# Fitting a nanobody to a LytTR-type domain

A binding site made of beta strands and loops, with oily side chains lying beside charged ones, poses a chemical problem: a binder must cover the nonpolar surface without stranding polar groups away from water. Here that site belongs to an HTH LytTR-type domain-containing protein from an unclassified Flavihumibacter.

Target sequence: MSTPYYFYRNNGFLMQMHIDVIALLEVNKNYVRFFTKHGQVDIRTTLENALAQLPKNHFIQVHRSYAVPFNQIDRIGKDSLFIFADPNLEIPISRKYYKELLKHIKIIGPDLLEPDQTDENIEL

Starting nanobody: QVQLQESGGGLVQAGGSLRLSCAASGNIKGIYFMGWYRQAPGKEREFVAGIFVGGINYADSVKGRFTISRDNAKNTVYLQMNSLKPEDTAVYYCAAQKLSSTPLYWGQGTQVTVSS

Every structure and binding outcome below is computed, and none is measured. Each mutant is built from and compared with the incumbent, the best design so far. Numbering runs sequentially along each chain, following no antibody scheme.

## 1. p.Leu99Ile and p.Ser100Asp

In the binder's CDR3 loop, Leu99 rests against target Phe35, Tyr66 and Leu89, while Ser100 makes a backbone hydrogen bond to target Glu26. Here's the takeaway for this pair: predicted binding deteriorates sharply. No reliable pose emerges. Isoleucine's branching may fit badly, or aspartate may repel Glu26.

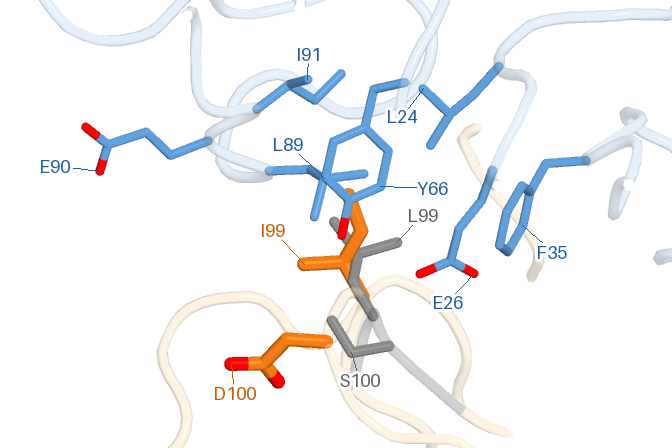
Substitutions p.Leu99Ile and p.Ser100Asp, with old side chains gray, new ones orange and target residues, including Glu26, Phe35 and Tyr66, blue. The close-ups each come from a single predicted structure, whose polar contacts are dashed; the discussion ignores those that don't recur across predictions.

## 2. p.Leu99Ser

This mutant changes only the leucine that meets target Phe35, Tyr66 and Leu89. According to the structural model, p.Leu99Ser greatly decreases binding. The nanobody cannot be placed with confidence, probably because small, polar serine leaves that hydrophobic patch uncovered.

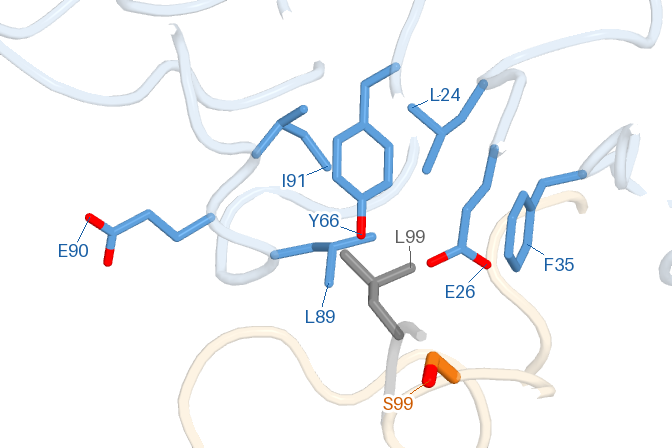
Substitution p.Leu99Ser, overlaid on the incumbent's pose, with target Phe35, Tyr66 and Leu89.

## 3. p.Gly54Tyr and p.Leu99Lys

Binder Gly54, in CDR2, hydrogen-bonds backbone to backbone with target Ala85, and Leu99 covers the hydrophobic patch. Against the incumbent, these substitutions are predicted to make a far poorer binder. Its position is uncertain. Burying lysine's charge could be costly, as could crowding the loop with tyrosine.

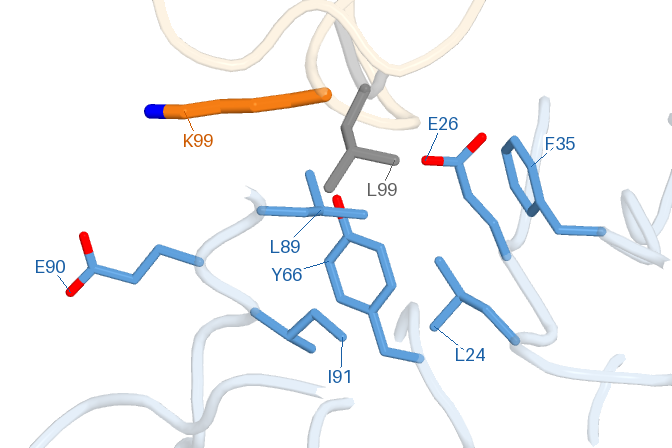
Substitution p.Leu99Lys with target Phe35, Tyr66 and Leu89.

## 4. p.Gly55Ile and p.Leu99His

Gly55 in CDR2 only grazes target Lys37, whereas Leu99 sits on the patch. The takeaway here: modelled binding falls steeply. No dependable complex forms. Histidine's polar ring may be a poor stand-in for leucine, though its effect cannot be separated from the isoleucine's.

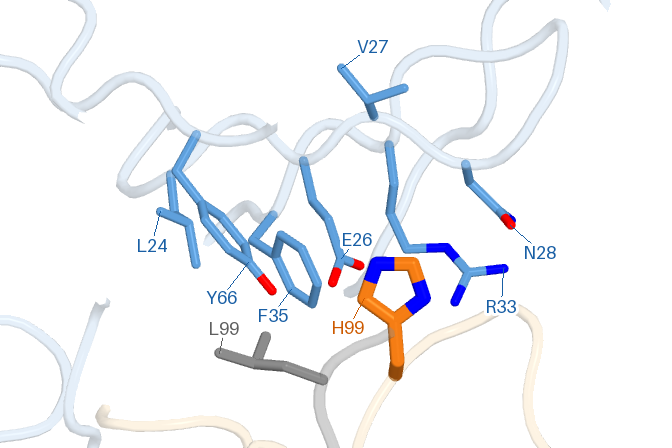
Substitution p.Leu99His, overlaid on the incumbent's pose, with target Glu26, Phe35 and Tyr66.

## 5. p.Gly55Phe and p.Asn57Leu

In CDR2, Gly55 grazes target Lys37 and Asn57 hydrogen-bonds to the backbone of target His38. According to the structural model, the pair increases binding, and this mutant becomes the incumbent.

Phe55 nestles against target Ala23, Thr36, Lys37 and Ala85, while Leu57 only brushes Lys37 and His38. Binder Phe52 gains target Phe35 and Gln40, binder Tyr32 loses Gln40, and Gly54 switches its hydrogen bond from target Ala85 to Asp86. Surface buried by the new ring plausibly helps, but neither substitution is tested alone.

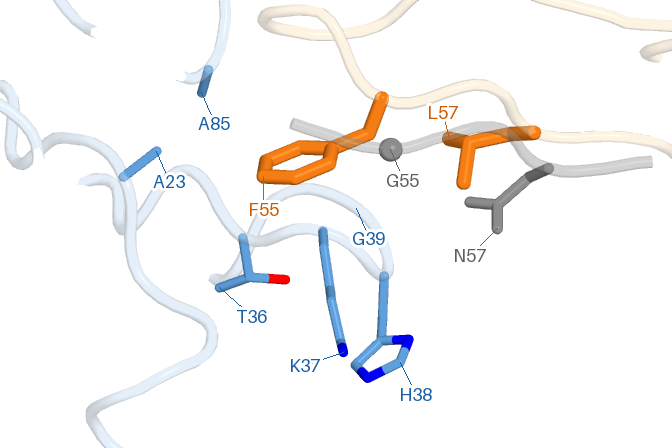
Substitutions p.Gly55Phe and p.Asn57Leu with target Ala23, Thr36, Lys37, His38 and Ala85.

## 6. p.Tyr32Leu and p.Phe52Tyr

Tyr32 in CDR1 contacts target Phe35 and Leu89, and Phe52 in CDR2 contacts target Phe35, Gly39 and Gln40. Against the incumbent, the pair is predicted to give a poorer binder. Leu32 keeps both partners. Tyr52 adds a hydrogen bond to Gln40 but leaves Gly39, and binder Leu99 loses Phe35. The new bond may not repay the cost of stripping water from the hydroxyl.

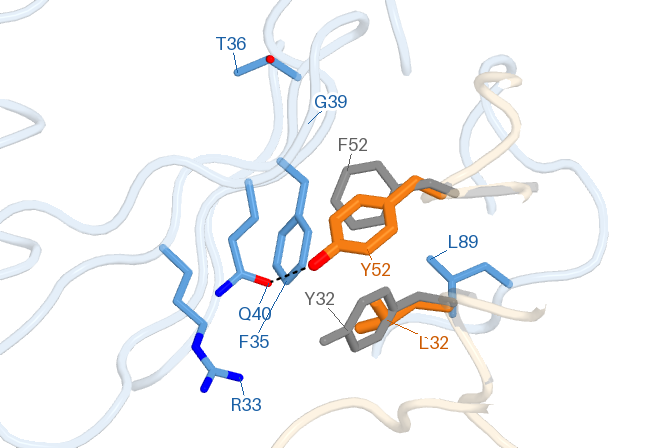
Substitutions p.Tyr32Leu and p.Phe52Tyr with target Phe35, Gly39, Gln40 and Leu89.

## 7. p.Phe52Tyr and p.Leu99Asp

Binder Phe52 lies against target Gly39 and Gln40, Leu99 against target Tyr66 and Leu89, and both touch Phe35. Here's the takeaway for these two: expected binding deteriorates severely. The model finds no trustworthy arrangement. A carboxylate on the hydrophobic patch is a likely liability, although tyrosine may contribute.

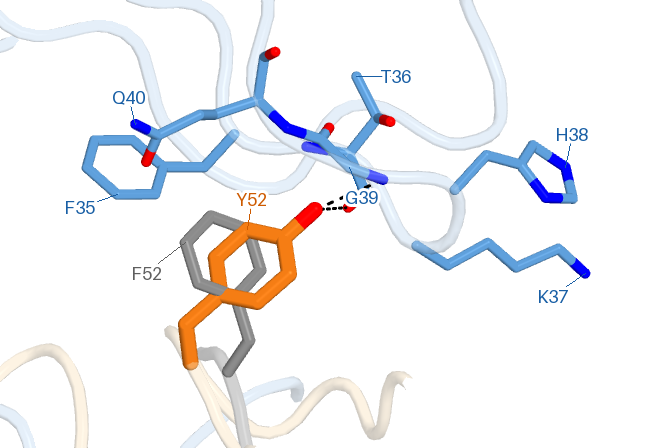
Substitution p.Phe52Tyr with target Phe35, Gly39 and Gln40.

## 8. p.Tyr32Lys

The ring of binder Tyr32 leans on target Phe35 and Leu89. According to the structural model, p.Tyr32Lys leaves binding essentially unaffected, so the incumbent stays. Lysine keeps both contacts and forms a salt bridge with target Glu26, but approaches the target's positive Arg33. Binder Val53 gains target Leu24 and Leu89, while Phe52 loses its packing. Gains and losses seem to cancel.

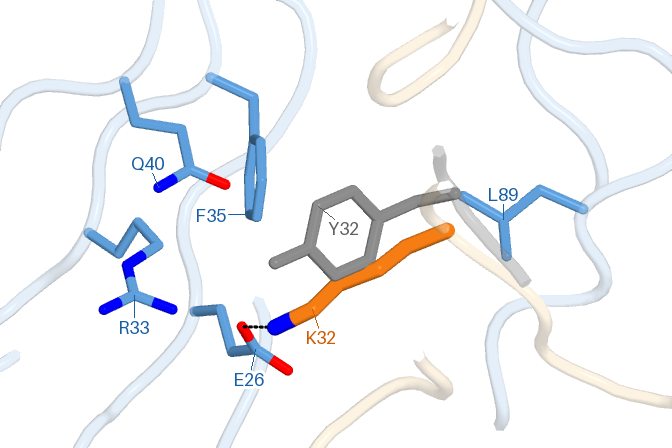
Substitution p.Tyr32Lys with target Glu26, Arg33, Phe35 and Leu89.

## 9. p.Gly54Ser and p.Ser100Arg

Binder Gly54 makes a backbone hydrogen bond to target Asp86, and Ser100 bonds to target Glu26 and Tyr66. Against the incumbent, this mutant is predicted to bind far more poorly. It has no credible pose to interpret, but both positions may lack room for larger residues.

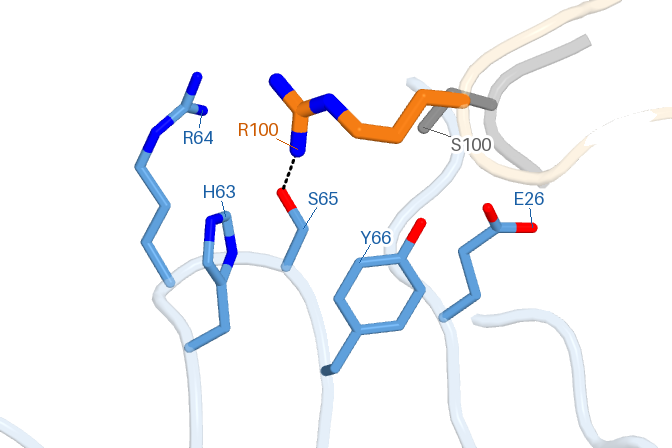
Substitution p.Ser100Arg with target Glu26, Arg64 and Tyr66.

## 10. p.Val53Tyr

Val53 in CDR2 presses against target Phe35. The takeaway for p.Val53Tyr: computed binding drops heavily. No convincing placement remains, suggesting that a space suited to compact valine cannot hold a long aromatic side chain.

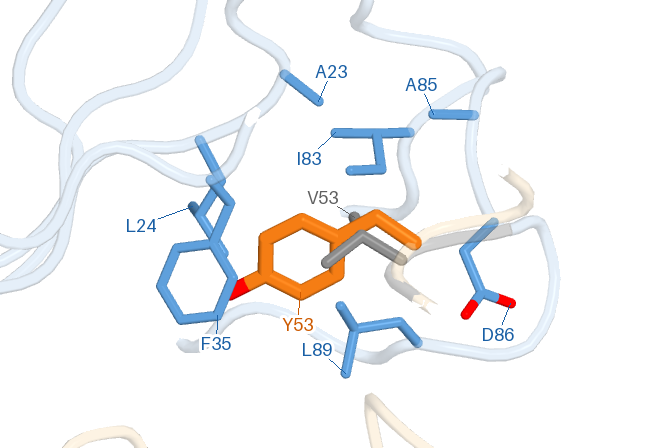
Substitution p.Val53Tyr, overlaid on the incumbent's pose, with target Leu24, Phe35 and Leu89.

## 11. p.Gly30Tyr and p.Leu99Ile

Gly30 in CDR1 skims target Leu89, while Leu99 spans target Phe35, Tyr66 and Leu89. According to the structural model, the pair decreases binding. Tyr30 reaches target Glu90 and Pro92, but Ile99 retains only Tyr66, and binder Phe52 loses Phe35. Isoleucine branches closer to the backbone than leucine, so shape may matter here as well as oiliness.

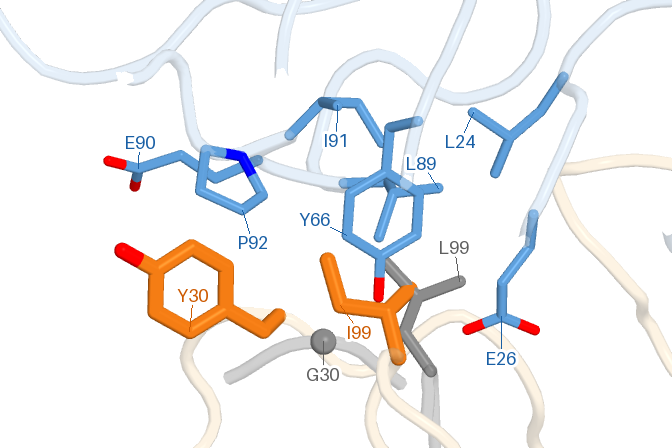
Substitutions p.Leu99Ile and p.Gly30Tyr with target Tyr66, Leu89, Glu90 and Pro92.

## 12. p.Gly54Gln

Binder Gly54 holds target Asp86 through a backbone hydrogen bond. Against the incumbent, p.Gly54Gln is predicted to yield a weaker binder. Glutamine trades that bond for contact with target Phe84. Despite some new packing elsewhere, binder Phe55 loses target Ala85, and framework Asn72 loses target Asn88. Adding a side chain probably displaces the loop.

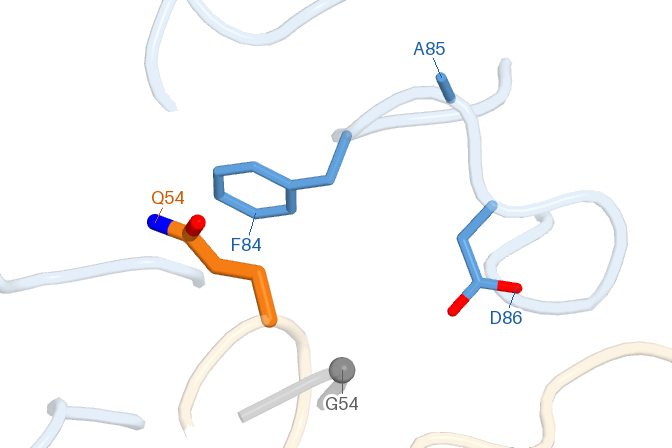
Substitution p.Gly54Gln with target Phe84, Ala85 and Asp86.

## 13. p.Tyr32Asp and p.Leu99Ala

Binder Tyr32 and Leu99 both cover target Phe35 and Leu89, with Leu99 also reaching Tyr66. Here's the takeaway for this mutant: predicted binding deteriorates greatly. The pose is unresolved. Both replacements are shorter and probably expose the patch, and aspartate may also repel target Glu26.

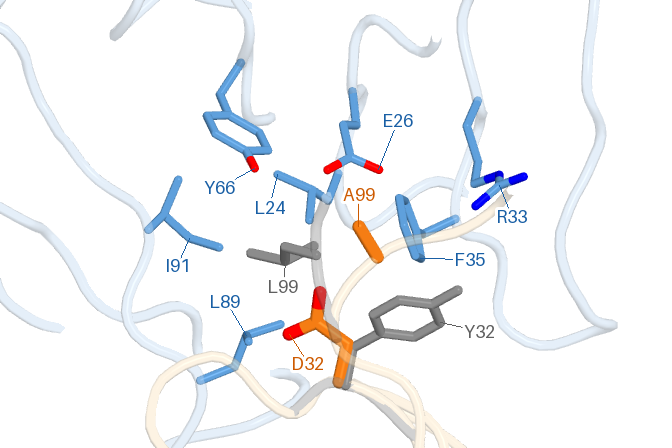
Substitutions p.Leu99Ala and p.Tyr32Asp, overlaid on the incumbent's pose, with target Glu26, Phe35, Tyr66 and Leu89.

## 14. p.Phe52Leu

Binder Phe52 lies across target Phe35, Gly39 and Gln40. According to the structural model, p.Phe52Leu increases binding, and it is carried forward. Leucine keeps the same partners. Binder Tyr32 gains a hydrogen bond to target Arg33, Val53 reaches target Leu89, and Leu57 reaches target Gly39. Meanwhile, Asn72 loses its bond to target Asn88, and Leu99 leaves Phe35. The smaller side chain may let its neighbours settle better.

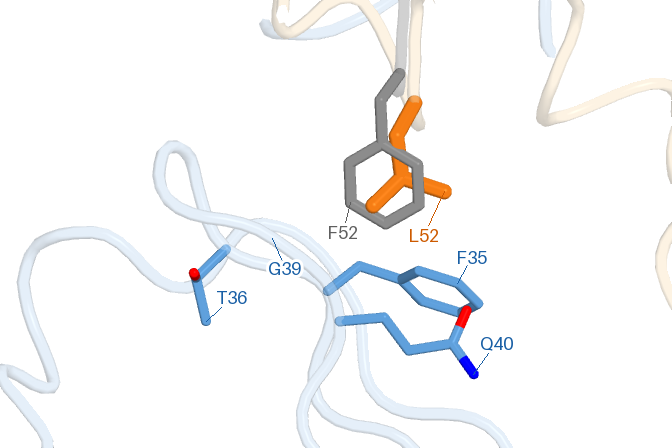
Substitution p.Phe52Leu with target Phe35, Gly39 and Gln40.

## 15. p.Tyr32Lys and p.Ser100Gly

Binder Tyr32 now hydrogen-bonds to target Arg33 besides touching Phe35 and Leu89, and Ser100 bonds to target Glu26 and Tyr66. Against the incumbent, the pair is predicted to make a better binder, and both substitutions are kept.

Lys32 preserves the packing and forms a salt bridge with Glu26, though the like charge of Arg33 is close. Gly100 makes backbone hydrogen bonds to Glu26 and Tyr66. Binder Val53 gains target Leu24, Leu99 gains target Ile91, and Asn72 bonds again to target Asn88. Since lysine alone is neutral in mutant 8, the gain may come from glycine, or from lysine acting with Gly100 or Leu52.

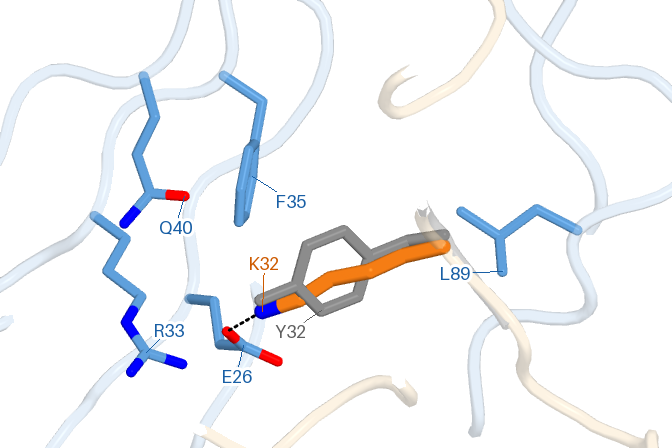
Substitution p.Tyr32Lys with target Glu26, Arg33, Phe35 and Leu89.

## 16. p.Gly30Thr and p.Thr102Asp

Binder Gly30 skims target Leu89, and Thr102 in CDR3 hydrogen-bonds to target Arg33. The takeaway for this pair: modelled binding holds about steady, and the incumbent remains. Thr30 only brushes target Leu89 and Glu90. Asp102 forms a salt bridge with Arg33, but binder Ser101 loses its backbone bond to that arginine, perhaps an even exchange.

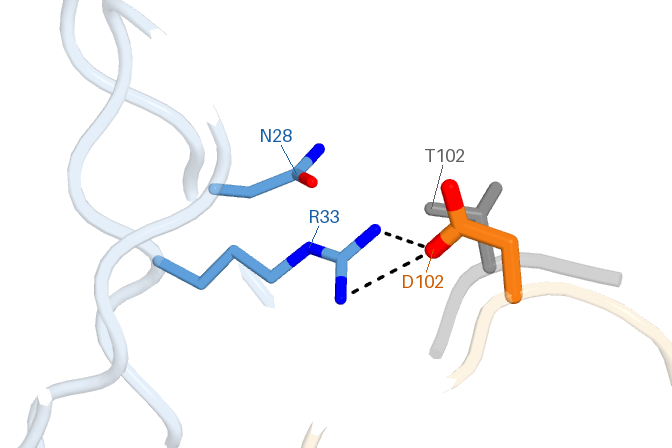
Substitution p.Thr102Asp with target Asn28 and Arg33.

## The resulting design and what the target wants

The best design is mutant 15, carrying p.Tyr32Lys, p.Phe52Leu, p.Gly55Phe, p.Asn57Leu and p.Ser100Gly. It is predicted to bind far better than the starting nanobody, with a confidently modelled interface.

Final sequence: QVQLQESGGGLVQAGGSLRLSCAASGNIKGIKFMGWYRQAPGKEREFVAGILVGFILYADSVKGRFTISRDNAKNTVYLQMNSLKPEDTAVYYCAAQKLGSTPLYWGQGTQVTVSS

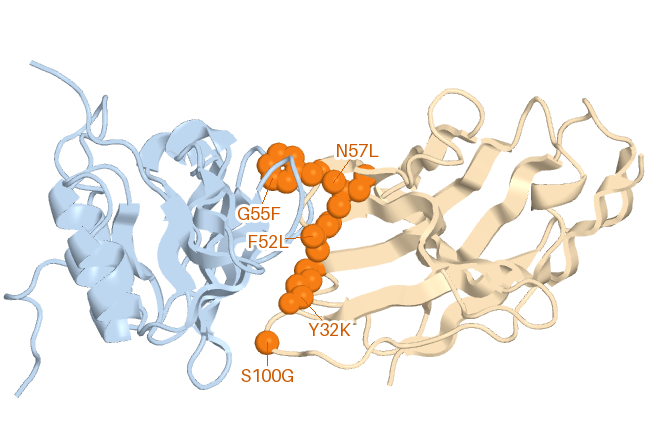
The whole final complex, with the target pale blue, the binder pale orange and side chains that differ from the start as orange spheres.

The predictions favor well-fitted aliphatic side chains over the target's hydrophobic centre: Leu99 against target Tyr66, Leu89 and Ile91, Val53 against target Leu24, Phe35 and Leu89, and Leu52 against target Phe35 and Gln40. Binder Phe55 and Leu57, favored as a pair, extend this cover along target Thr36 to Gly39.

Around that centre, the models favor glycine at binder positions 54 and 100, where the backbone makes the hydrogen bonds, and Lys32 facing target Glu26, though Gly100 and Lys32 show their benefit only as a pair. Binder Lys29 and Arg70 form salt bridges with target Glu90 and Asp86, respectively, but are never varied.

The predictions argue against a bulky ring at binder position 53, against adding a side chain at 54, and against replacing Leu99, since every mutant that does so fares worse. They also caution against counting on a new hydrogen bond or salt bridge when it costs contacts the binder already has.